Mutating a minibinder against an OpcA domain protein

The target is the glucose-6-phosphate dehydrogenase assembly protein OpcA C-terminal domain-containing protein from Mycobacteriales.

Target sequence: MGRLANRRITDATYAPDPRAAITRRLDSYAPGDTDLAWSRITFWRALLASALDVPPYEPIESVTVSGLAEEPALDILAGWLAAKLECPIHRKTGELKVVLHRPSVSVGIERPQTGRTATLTRTSEPDQRFALARRETRDCLAEELRRLDADEVYAEALAGIGKVVYE

Starting binder sequence: HNFNLIIEIEIGPKYRIRVEIDGKIMRVYANSKDEAFLKIMKIVAKRLSERLKDEKLKIKLIN

The two are predicted to dock like this:
């Protein structure tokens, strides 16, 4: 049985304290719940998963997730990484950038906060540029309204926020 | 100044929908998933458009 009887969709982005809002979603979580901060990072998650599957296959030592302190999408992104990788995930304030640190190489994705183009950086490789605009709220909502099953990965990412190292 | 978005959907013989935006609650019903989708998207899009207009005006008044 995977069909939902109830949905509750929120958006921590506009809460008075967005980080506190997304962090506390775990406390009231029920199947069918989601937050648009989560849907906003669908493409970031896909890119990072792809980046993890490239040689050299050294263990990830840590990840740095940097960006605006008031951007809760980055907090839940860090939570997802903390749940998925089981290595230190550092949340920093700064330019919008996620860096996967391996012993001999690093892979990073960065985008100007208001930009539409991101840069993929890799140790000893040329940079690559690609489209990665911030997802609009309407697109995030449309994604969630089409969901038929409980989003267990969302719940795991929420739980992962508690493991994030805030700097 | 709080902007809250909370959408609750109860799925049964009909869709019972509660949309809360900035403390204003709107309740609608739909007879299908497609109708529910369109009603929700329309409500949210209208409210977000109104918010963007207000933010541009505030920015202009500050600087």
């Amino acid at each position: 049985m995977g069909r939902l009887a109830n949905r509750r969709i929120t958006d921590a982005t506009y809460a008075p304290d967005p980080r506190a809002a997304i962090t506390r979603r775990l406390d009231s979580y029920a199947p069918g719940d989601t937050d648009l901060a989560w849907s906003r990072i669908t493409f970031w998650r896909a890119l990072l998963a792809s980046a993890l599957d490239v040689p050299p296959y050294e263990p990830i030592e840590s990840v740095t997730v940097s960006g605006l302190a008031e951007e809760p999408a980055l907090d839940i992104l860090a939570g997802w990484l903390a749940a998925k990788l089981e290595c230190p995930i550092h949340r920093k304030t700064g330019e919008l950038k996620v860096v996967l640190h391996r012993p001999s190489v690093s892979v990073g994705i960065e985008r100007p906060q208001t930009g539409r183009t991101a840069t993929l950086t890799r140790t000893s490789e040329p940079d690559q540029r690609f489209a990665l605009a911030r997802r609009e709220t309407r697109d995030c909502l449309a994604e969630e309204l089409r969901r038929l099953d409980a989003d267990e990965v969302y719940a795991e990412a929420l739980a992962g926020i508690g493991k994030v190292v805030y700097e | 100044h709080n902007f809250n978005l909370i959408i609750e959907i109860e799925i049964g013989p009909k869709y019972r929908i509660r949309v809360e935006i900035d403390g204003k609650i709107m309740r609608v019903y739909a007879n299908s998933k497609d109708e529910a989708f369109l009603k929700i998207m329309k409500i949210v899009a209208k409210r977000l458009s109104e918010r963007l207009k207000d933010e541009k005006l505030k920015i202009k008044l500050i600087n």

Every structure and outcome here comes from computer prediction rather than measurement.

1. It seems from the prediction that the N4D/E50I variant binds the target more strongly than the starting design. Both positions lie in binder loops, and neither original residue holds a lasting contact. D4 now grazes target P16, while I50 stays off the interface, so the contacts do little to explain the gain. This design becomes the incumbent, the best so far and the base for further mutations.

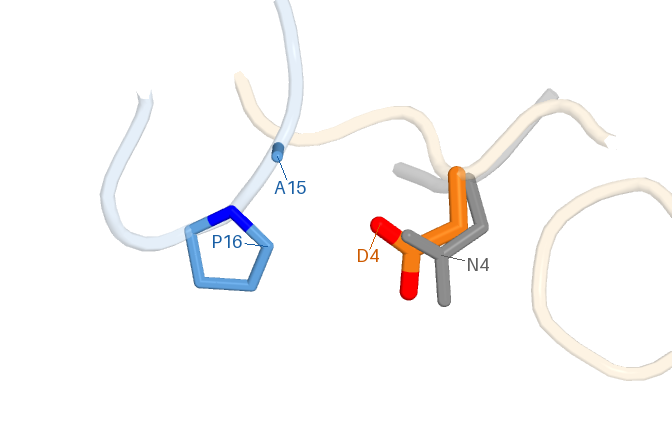
N4D beside target A15 and P16, with the old side chain gray, the new one orange and target residues blue. These views use one predicted model apiece and draw its polar contacts as dashes; the description keeps to bonds found in a majority of the models.

2. As for I7E/G12I/M41F, the binder ends up with far worse predicted binding than the incumbent. In the binder's first strand, I7 pairs its backbone with target I9 and rests against target L141. Loop residue G12 skims target L4, and M41, in the first helix, covers target L141, A142 and L145. The variant cannot be placed reliably on the target. A charge beside L141 is one plausible cause, and all three mutations are dropped.

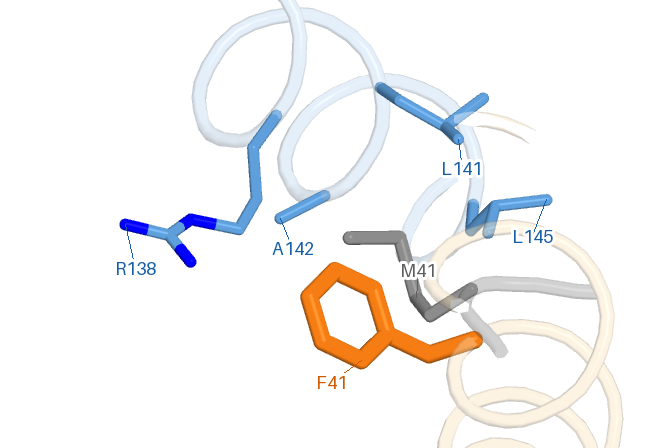
M41F with target R138, L141, A142 and L145.

3. The I11K/F37V mutations severely compromise predicted affinity for the target. Binder strand residue I11 meets target A5 through both packing and a backbone hydrogen bond, whereas K11 only brushes target N6 and L148. On the binder helix, F37 spans target A142, L145 and R146, but the smaller valine reaches only L145. Either loss could matter, and the incumbent stays.

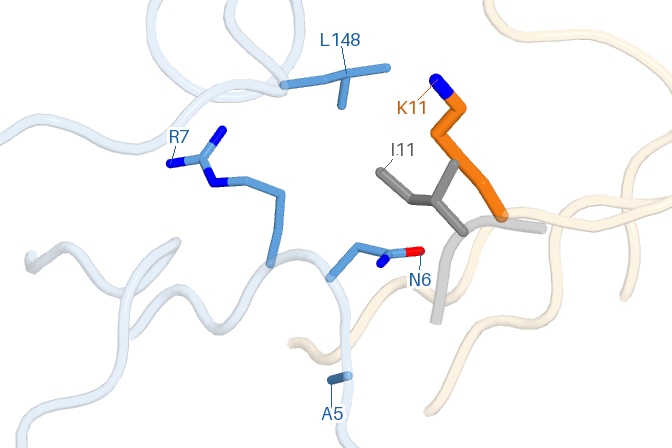
I11K with target A5, N6, R7 and L148.

4. Engineered into the incumbent, N2F/F3L/I11M loosens modelled binding. The binder docks differently: loop position 2 leaves the edge of target Y14, A15 and P16 to settle against target I9, T10, L36 and L141. Binder L3 loses the backbone bond and packing that F3 has with target Y14, and M11 bonds to target G2 instead of A5. The strand may have slipped out of register. None of these mutations is kept.

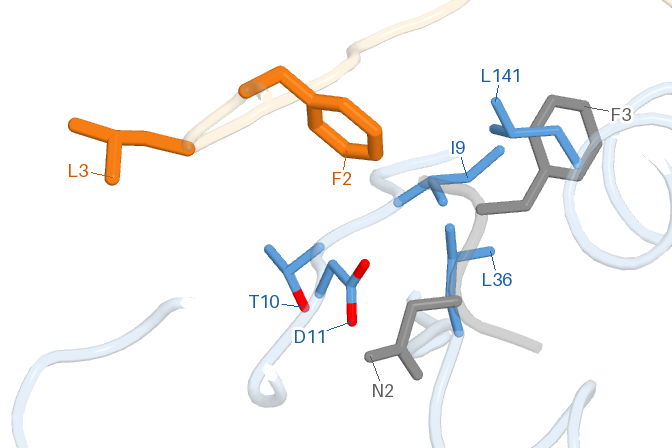
N2F and F3L with target I9, T10, D11, L36 and L141, the old binder laid onto the new pose.

5. In the E10Q/K33M variant, predicted recognition of the target is poorer than in the incumbent. Binder helix residue K33 hydrogen-bonds to the backbone of target R146 and lies along R146 and L148. Methionine contacts target L145 and R146, but its side chain cannot donate that bond. In the binder strand, Q10 gives up target L4. The binder shifts, gaining salt bridges from D4 to target R24 and R25 but losing some packing at I7, F37 and M41. The incumbent stands.

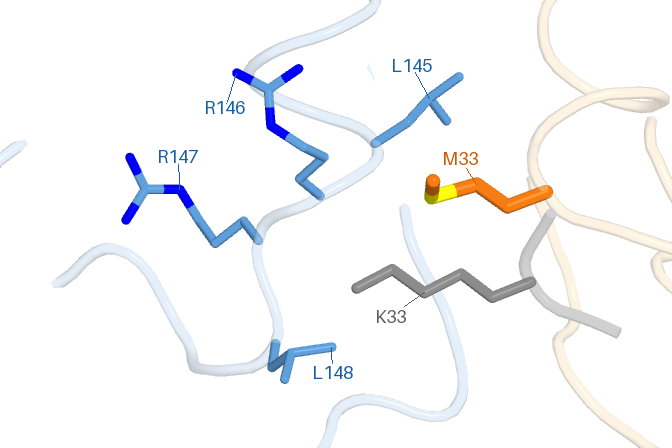
K33M with target L145, R146, R147 and L148.

6. When you put H1L/I40V into the binder, computed affinity for the target falls. The binder's first residue grazes target Y14 in either form, and helix position 40 still meets target L145. Valine is one carbon smaller and may fill that space less well, though the contacts show no clear loss. Both mutations are set aside.

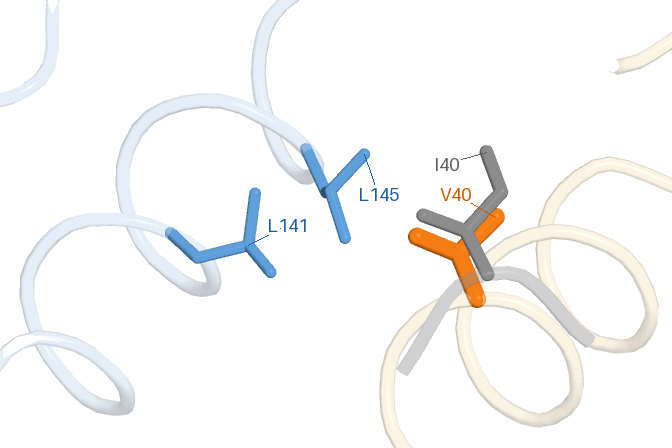
I40V with target L141 and L145.

7. It seems that the F37M/M41L variant, as modelled, binds far less strongly than the incumbent. Binder M37 keeps target L145 and R146 but loses A142, while L41 touches the same target residues as M41. So small a change hardly explains so large a drop, although side-chain shape may matter against this target helix. The incumbent is unchanged.

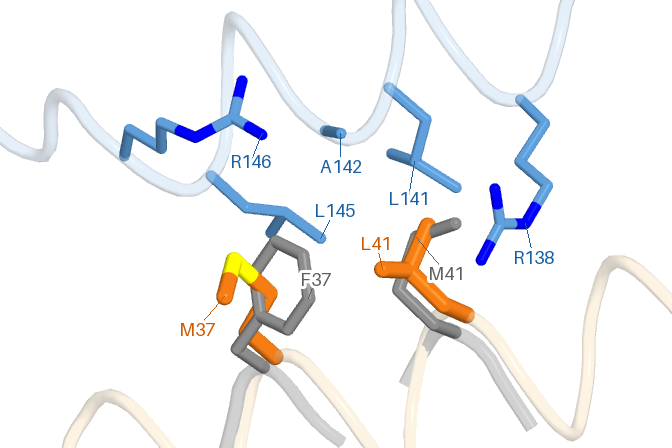
M41L and F37M with target R138, L141, A142, L145 and R146.

8. As for I7L/E10A, the binder is predicted to end up binding much worse. Binder L7 keeps the backbone bond to target I9, but its side chain leans on I9 instead of L141. Binder A10 only skims target L4, A5 and N6. Binder F37 also loses target R146, and M41 loses target A142, suggesting that strand changes can unsettle the helix. Neither mutation is carried forward.

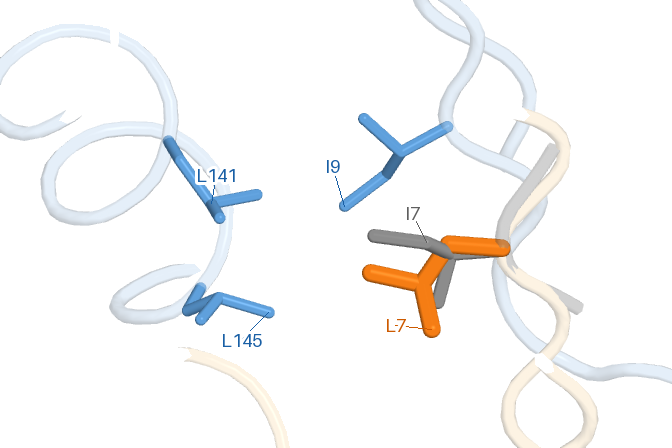
I7L with target I9, L141 and L145.

9. The D4Y/P13Q mutations greatly compromise computed affinity. Binder loop residues D4 and P13 lightly touch target P16 and L4, respectively, and their replacements hold no lasting contact. Binder F3 also loses its backbone bond to target Y14, and F37 parts from target R146. The original loop residues may help position their neighbours, and both are retained.

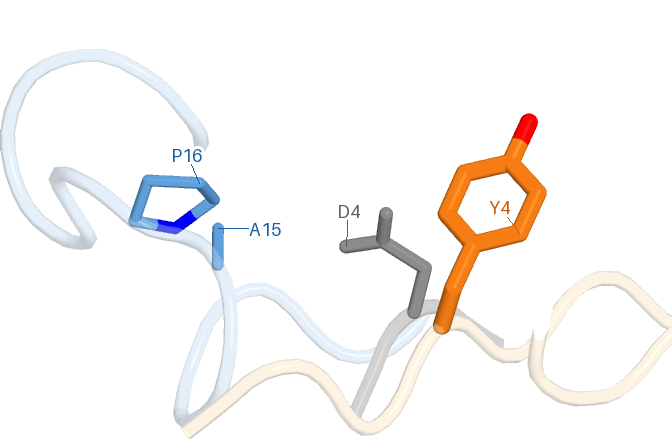
D4Y with target A15 and P16.

10. Engineered into the incumbent, D4Q/I40V is expected to loosen binding. Binder Q4 loses the faint contact with target P16, while V40 still sits against target L145. Sharing I40V with design 6 casts suspicion on the shorter side chain, but neither design isolates it. The incumbent remains.

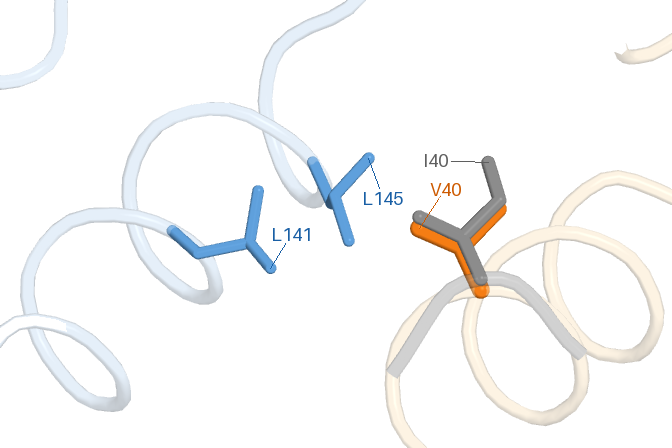
I40V beside target L141 and L145.

11. In the N2S/E10R variant, modelled recognition is poorer than in the incumbent. Binder S2 settles against target P16, but R10 trades packing with target L4 for glancing contacts with A5 and N6, and binder F37 loses target R146. A positive charge may be unwelcome beside this arginine-rich target strand, although lost L4 packing would also fit the neutral replacements at position 10. The pair is discarded.

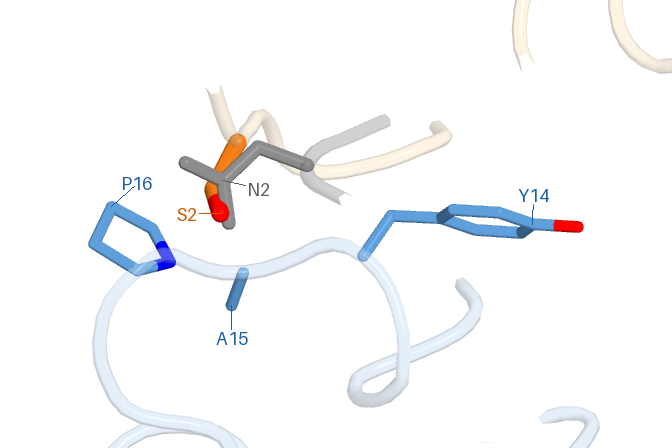
N2S with target Y14, A15 and P16.

12. When you put F3Y/K33E/M41I into the binder, predicted affinity falls sharply. Binder Y3 makes backbone bonds to target Y14 and A15 but no longer packs against Y14. With its charge reversed, position 33 leaves target R146 and L148 for R3, and I41 retains only target L145. In the shifted pose, binder I7 also loses target L141, so thinner hydrophobic coverage may contribute. The incumbent stays.

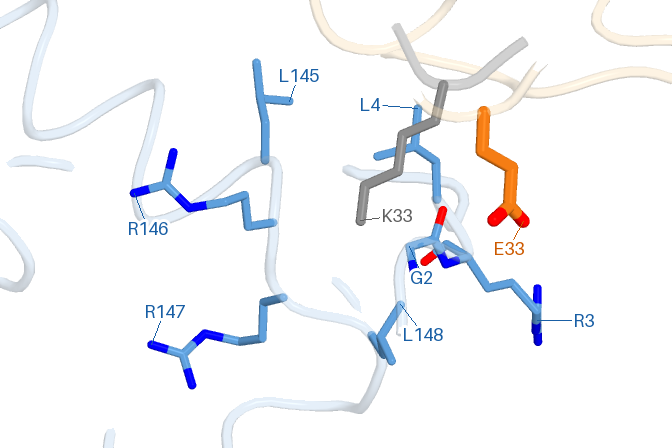
K33E with target G2, R3, L4, L145, R146, R147 and L148.

13. It seems from the prediction that the N2R/F37V/M41F variant binds about as strongly as the incumbent. Binder R2 hydrogen-bonds to the backbone of target T13 and A15 and lies across Y14, A15, P16 and P18. Binder V37 keeps only target L145, F41 adds target R138, and I7 loses target L141. Gains may offset losses here, since F37V and M41F each appear in far weaker designs. The mutations are not adopted.

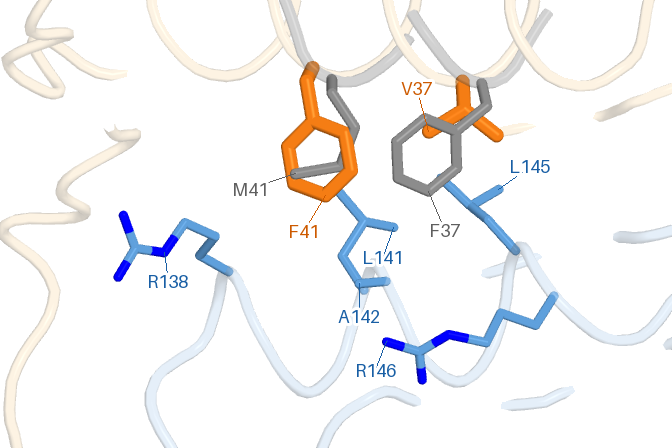
M41F and F37V with target R138, L141, A142, L145 and R146.

14. As for E10D/F37L, the binder ends up with far worse computed binding. The shorter binder D10 loses target L4, and L37 contacts target L141 in place of R146. The binder shifts, with M41 losing target A142 and L145, and V44 losing target L141. New contacts from binder I40 and L48 apparently do not compensate, and these conservative-looking mutations are dropped.

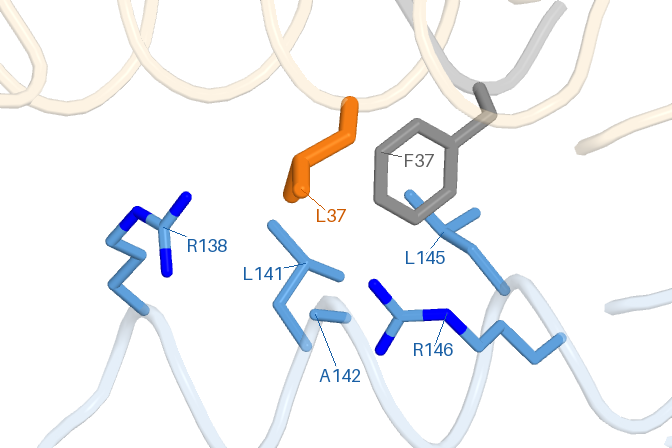
F37L with target R138, L141, A142, L145 and R146.

15. The N2R/L61Y/I62L mutations boost predicted affinity for the target. Where binder N2 only skims the surface, R2 again bonds to the backbone of target T13 and A15 and stretches over Y14, A15, P16 and P18. Arginine's reach and hydrogen-bond donors suit exposed carbonyls. In the binder's second helix, Y61 gains a faint contact with target R146, and position 62 stays clear. R2 is the likeliest contributor, though it is not tested alone. All three mutations enter the new incumbent.

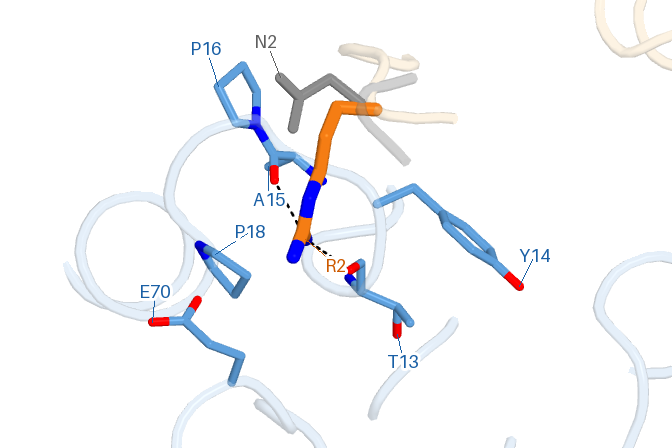
N2R with target T13, Y14, A15, P16, P18 and E70.

16. Engineered into the incumbent, A36M/V44T roughly preserves predicted binding. On the binder's first helix, M36 reaches target L148, which alanine does not, and the more polar T44 keeps valine's contact with target L141. Binder L48 gains target T137, R138 and L141, while M41 loses target R138 and A142. The changes may cancel out, and the incumbent is retained.

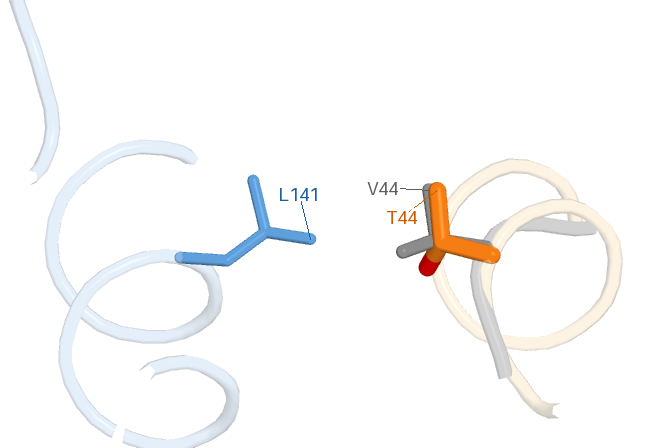
V44T with target L141.

17. In the L5I/I40V/Y61R variant, computed recognition is poorer than in the incumbent. Binder strand position 5 exchanges light contacts for firmer ones with target D11 and Y14. Binder V40 keeps target L145, and R61 loses tyrosine's slight touch on target R146. The contacts offer no clear cause, but I40V again accompanies a decline. These mutations are left out.

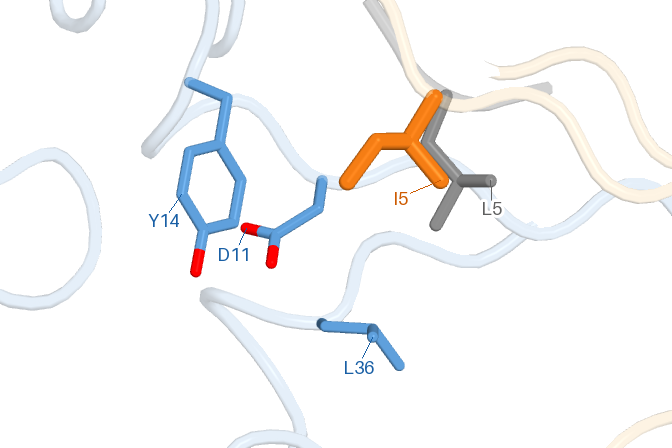
L5I with target D11, Y14 and L36.

The best overall is design 15, which carries N2R/N4D/E50I/L61Y/I62L. It is predicted to bind far better than the starting design, with a confidently modelled interface.

Final binder sequence: HRFDLIIEIEIGPKYRIRVEIDGKIMRVYANSKDEAFLKIMKIVAKRLSIRLKDEKLKIKYLN

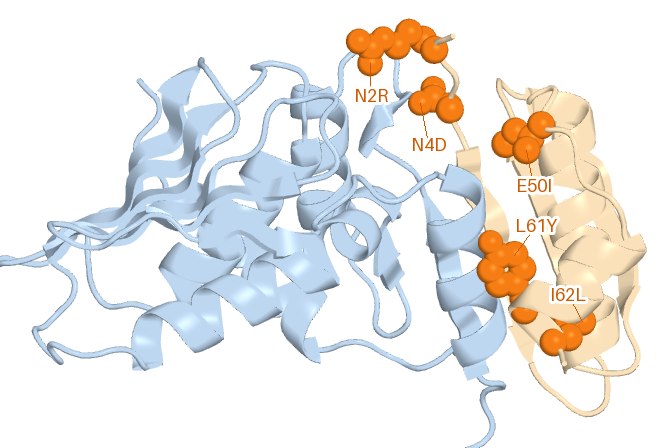
The final complex, with the target pale blue, the binder pale orange and the side chains that differ from the start as orange spheres.

The predictions favor a binder that pairs a strand with the target's strand and lays a hydrophobic helix face over target L141, A142 and L145. Binder I7, I9 and I11 make backbone bonds to target I9, R7 and A5, respectively, and their branched side chains cover target L141 and L148. The helix does well with aromatic F37, isoleucine at 40, flexible M41 and a small branched residue at 44, with K33 donating hydrogen bonds to the backbone of target R146 and R147. At the binder's N-terminus, long, hydrogen-bonding R2 and aromatic F3 hold the stretch around target Y14, with D4 beside target P16.

The predictions argue against charges at binder positions 7 and 11, replacing E10 or K33, and shortening I40. Changes at 37 and 41 are tolerated only in the design that combines V37, F41 and R2. Because every design changes several residues at once, these preferences are inferences from combinations.